# Side-chain swaps in a minibinder against a Sphingomonadales transcriptional repressor

A phenylalanine marked one end of the binding site on this Sphingomonadales transcriptional repressor, at the start of a β-strand flanked by a helix. The starting design, a 90-residue minibinder, paired its first strand with that strand and laid its first helix against the target's. All structures and binding effects described here were predicted by computation, and none was measured.

Target: MVRAMTSWRSKPARRRNPQEIEALVLEAIAAADGPISAYDIADVTSRAGSPLVPNQVYRTLGRLIEQGRVQRIESLNAYLLRDNDADACMICNDCHRVRLFDVPELRAIMSRAAGAAGFSLEQHVIEIHGHCATCSADLHNSEPISRSKSTEDHHARQSG

Starting design: MSSKITITIKLKLKNKDDDDDDDDNIKKFAFEIASLIKSSFGSITILALAGFGNNGTALVKLFLSDDIKASKTPAKDVSSAFEKFPSLAN

Each mutant was built on, and compared with, the best design so far, called the reference.

## 1. F29W, E32F and I33E

These swaps lay in the binder's first helix, where F29 had touched the target's A113 and A114, E32 its A113, and I33 its I109 and M110. The mutant was predicted to lose much affinity, and no reliable pose emerged. Crowding the alanines or burying a charge against nonpolar residues could each have been responsible.

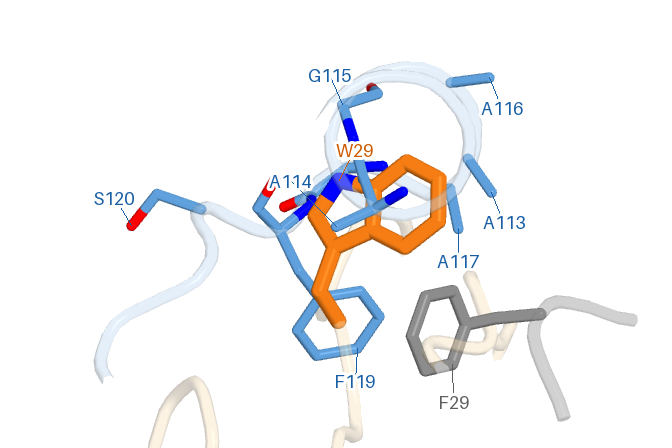
F29W overlaid on the earlier pose near target A113 and A114, with the old side chain gray, the new one orange and target residues blue. Dashes in these pictures mark polar contacts in a single prediction; the text goes by what most predictions agree on, which may be fewer bonds.

## 2. I5L, T8N, L13N and I33W

In the binder's first strand, I5 had touched target I128, T8 had paired with V125, and L13 had met F119; helical I33 faced I109 and M110. The swaps were a major setback for predicted binding, leaving the pose uncertain. Asparagine favors strands poorly, and tryptophan may have been too bulky.

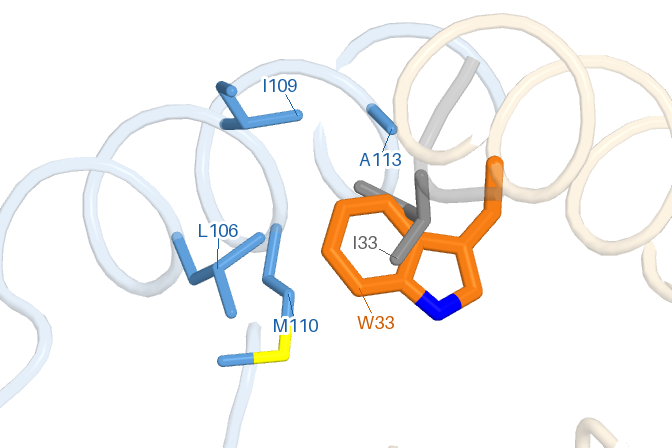
I33W beside target L106, I109, M110 and A113.

## 3. I7K, L13F, K14I and F29Y

Binder I7 had rested on target I126, L13 on F119, K14 on G118 through S120, and F29 on A113 and A114. Computed binding was far worse than the reference's, with no dependable placement. Lysine facing nonpolar I126 was one plausible cause among several.

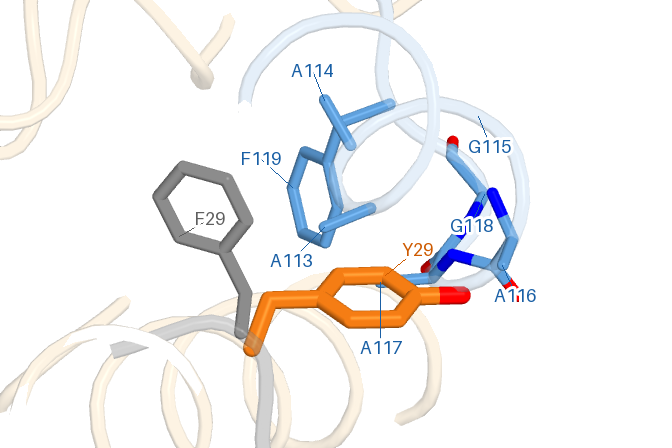
F29Y overlaid on the earlier pose near target A113, A114 and A117.

## 4. K14I and S79A

The binder's loop residue K14 had made a backbone hydrogen bond to target G118, while S79, in the second helix, had no stable contact. The mutant showed a predicted gain in affinity and became the reference. I14 kept the lysine's contacts, A79 met target F101, and binder F82 and E83 reached L106 and F101, respectively. Losing the serine hydroxyl may have let this helix settle onto a nonpolar surface.

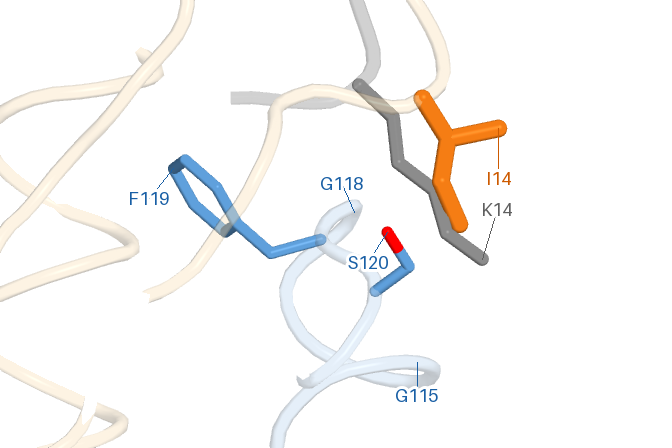
K14I beside target G118, F119 and S120.

## 5. T8I, P74T and K76E

Binder T8 had paired with target V125, loop residue P74 had touched S136, and helical K76 had grazed H131. Together, the swaps improved modelled binding and were carried forward. I8 kept the pairing and T74 made only light contact, but E76 lay against target M90, C132 and A133, hydrogen-bonding to the A133 backbone. That anchor may have outweighed the loss of contacts from binder A75 to H131 and F82 to I126.

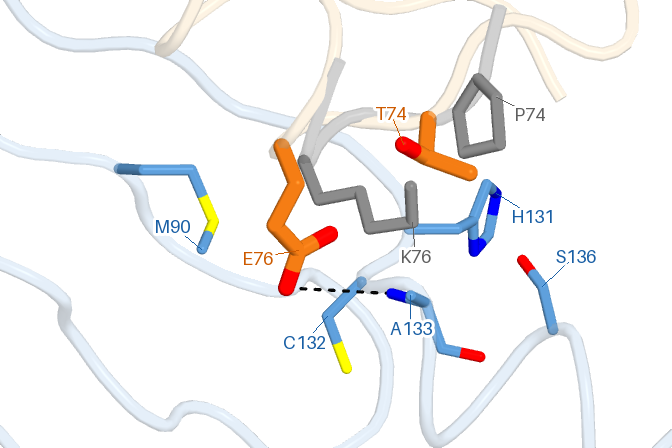
K76E and P74T near target M90, C132, A133 and S136.

## 6. F29H and A58G

Binder F29 had covered target A113 and A114, and A58, in the third strand, had brushed F119. The computed interface was much poorer, and no pose could be trusted. Histidine probably suited the alanine patch less well, although glycine could also have loosened the binder's sheet.

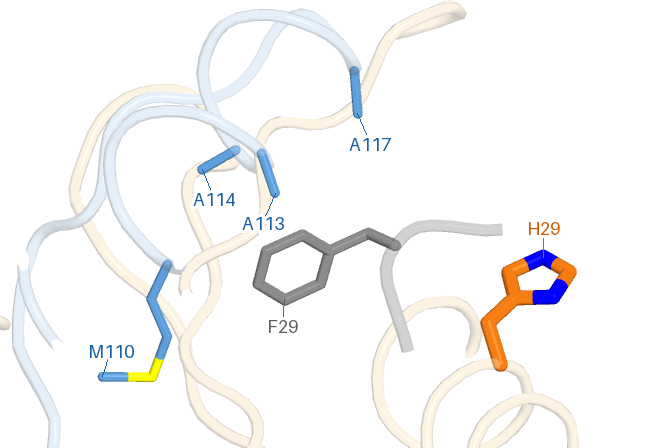
F29H overlaid on the earlier pose near target M110, A113, A114 and A117.

## 7. I33M, F85I and P86A

Binder I33 had touched target M110; in the second helix, F85 had covered L106 and I109, and P86 had grazed E105 and I109. Predicted affinity fell sharply. M33 still met M110 and A86 touched E105, but I85 only skimmed I109, and binder A75, E83 and L88 lost contacts. Removing the aromatic ring may have unseated the second helix.

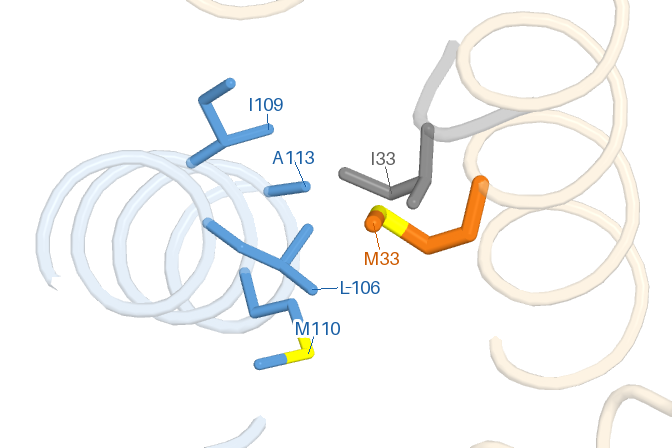
I33M beside target I109, M110 and A113.

## 8. I9V and A79Y

The binder's strand residue I9 had reached target M110, and A79 had sat against M90 and F101. These swaps were a setback for predicted binding. The shorter V9 met L121 instead, and Y79 kept the alanine's partners. Despite some gains elsewhere, binder F52, E76 and E83 lost contacts, perhaps because tyrosine propped the second helix away.

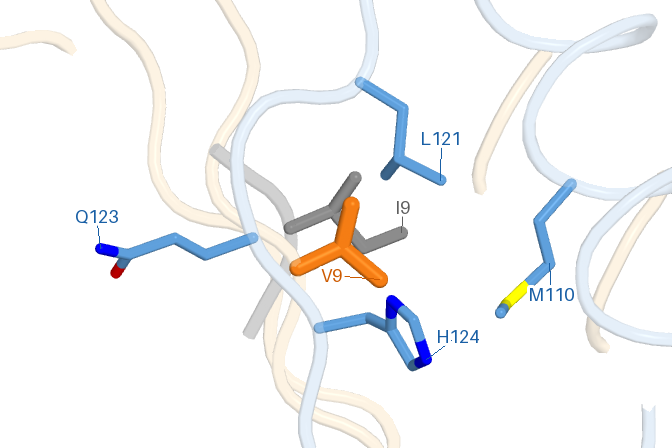
I9V between target M110 and L121.

## 9. F31A, A75T and E83K

Binder F31 had no lasting target contact, A75 had touched target M90 and G130 and bonded to the H131 backbone, and E83 had formed a salt bridge with R99. Computed binding roughly equalled that of the reference, which was retained. A31 stayed out of contact, T75 additionally reached I128, and K83 lost the salt bridge while still touching F101. Gain and loss may have cancelled.

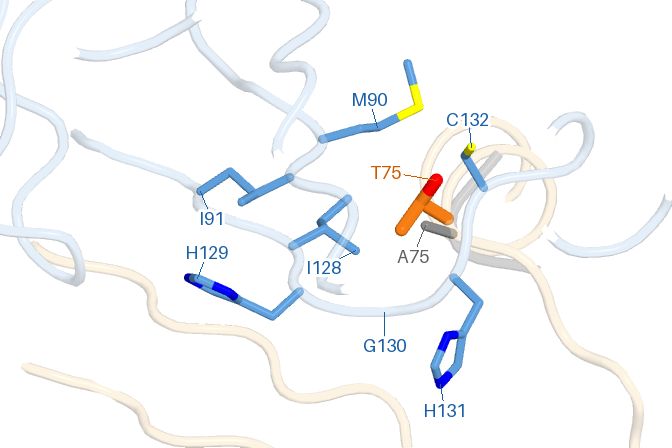
A75T near target M90, I128, G130 and H131.

## 10. S3L, A75T and K84N

Binder S3, in the first strand, had grazed target H129 and G130, A75 had lain on M90 and G130, and K84 had no regular partner. Predicted affinity rose, making this the new reference. L3 remained peripheral and N84 out of contact, while T75 again reached I128 and binder T74 met C132, though L88 left I109. The extra packing plausibly helped now that E83 was preserved, but no swap was tested alone.

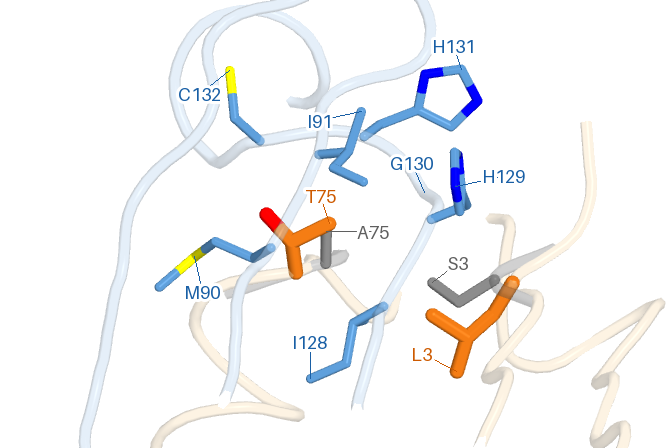
A75T and S3L near target M90, I128, H129 and G130.

## 11. N25F, I33V and K72G

In the binder's first helix, N25 had touched target A117 and I33 had touched M110; loop residue K72 had brushed H140. The combination weakened modelled binding. F25 only grazed A117 and F119, V33 kept M110, G72 had no steady partner, and binder A79 lost M90. Looser packing was a possible cause, but the contacts did not single out a swap.

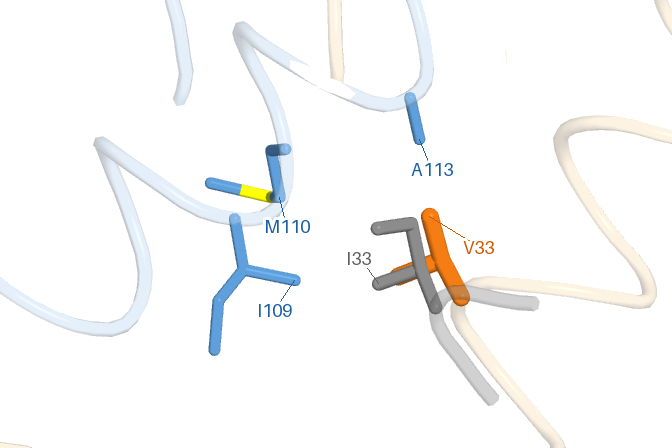
I33V beside target I109, M110 and A113.

## 12. L3R, K12R and I14A

Binder L3 had skimmed target I128 through G130, K12 had hydrogen-bonded to S120, and I14 to G118. Computed binding was worse than the reference's. The binder's strand slipped by two residues: R12 paired with target E122 and Q123, A14 with S120, and T6 replaced K4 opposite H129, while R3 touched H131. The new register presumably fitted less well, though its trigger was unclear.

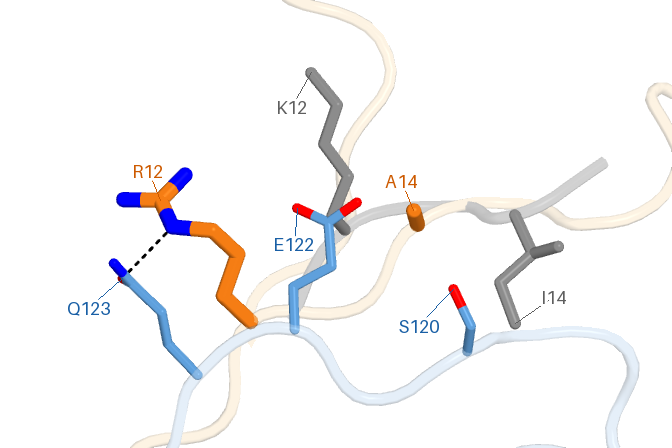
K12R and I14A near target S120, E122 and Q123, with the old binder overlaid on the new pose.

## 13. T6L and I26L

Binder T6 had paired with the backbone of target E127, and I26, in the first helix, had touched F119. Predicted affinity stayed about level, and the reference stood. L6 added side-chain contact with E127, L26 kept F119, and binder T75 gained contact with H131, apparently to little net effect.

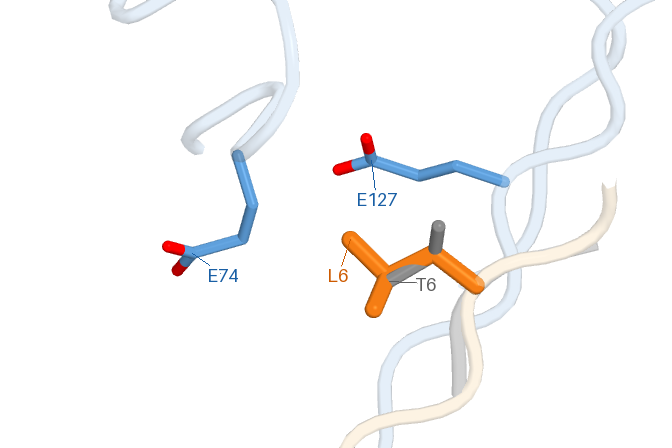
T6L near target E74 and E127.

## 14. M1Q, T6L, I14A and I26L

The binder's terminal M1 had touched target H131, T6 had paired with E127, I14 had covered G118 through S120, and I26 had met F119. The swaps improved predicted binding and were kept. Q1 added a hydrogen bond to H131, A14 retained the G118 bond and F119 contact, and both leucines behaved as before. Since T6L and I26L had been neutral together, the gain probably involved the new hydrogen bond, the smaller residue at 14, or both.

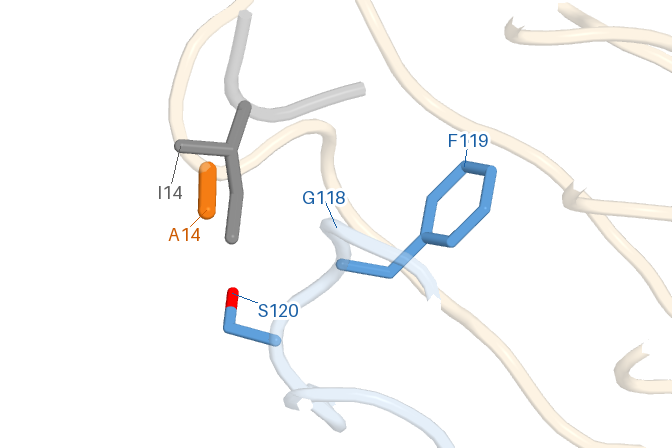
I14A beside target G118, F119 and S120.

## 15. F82L and P86A

In the binder's second helix, F82 had nestled among target L106, I126 and I128, and P86 had touched I109. Computed binding fell below the reference's. L82 only brushed the surrounding residues, and A86 met E105 instead of I109. Leucine probably underfilled the hollow, although P86A, present in mutant 7 as well, may have contributed.

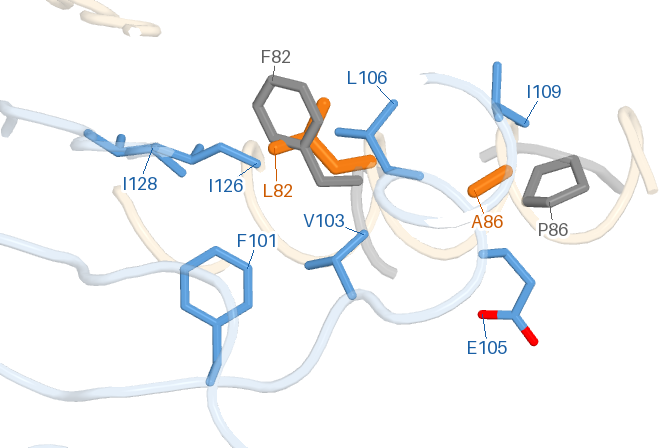
F82L and P86A near target E105, L106, I109, I126 and I128.

## What the predictions favored

Mutant 14 was the best design overall, with a confidently modelled interface and predicted binding far better than that of the starting design.

Final design: QSLKILIIIKLKLANKDDDDDDDDNLKKFAFEIASLIKSSFGSITILALAGFGNNGTALVKLFLSDDIKASKTTTEDVASAFENFPSLAN

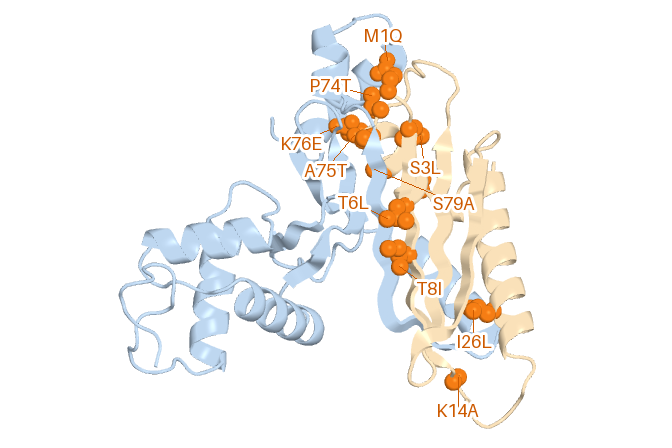
The final complex, with the target pale blue, the binder pale orange and side chains that differ from the start as orange spheres.

The predictions favored a binder strand paired in its original register along target G118 to H129. Isoleucines at binder positions 5, 7 and 9 met I128, I126 and M110, while L11, L13, L26 and F52 gathered around F119. Against the target's helix, the favored residues were F29 over A113 and A114, and I33 on M110.

The binder's second helix did best with threonine at 75, glutamate at 76 to engage target R99 and the A133 backbone, a small alanine at 79 against M90 and F101, and phenylalanines at 82 and 85 over L106 and its nonpolar neighbors. At the interface's ends, glutamine at binder position 1 and alanine at 14 accompanied a predicted gain.

Because swaps always came in groups, the cautions applied to combinations. The predictions disfavored those that replaced binder F29 or I33, put polar residues on the strand's nonpolar face, shifted its register, enlarged A79, or shrank I9, F82 or F85.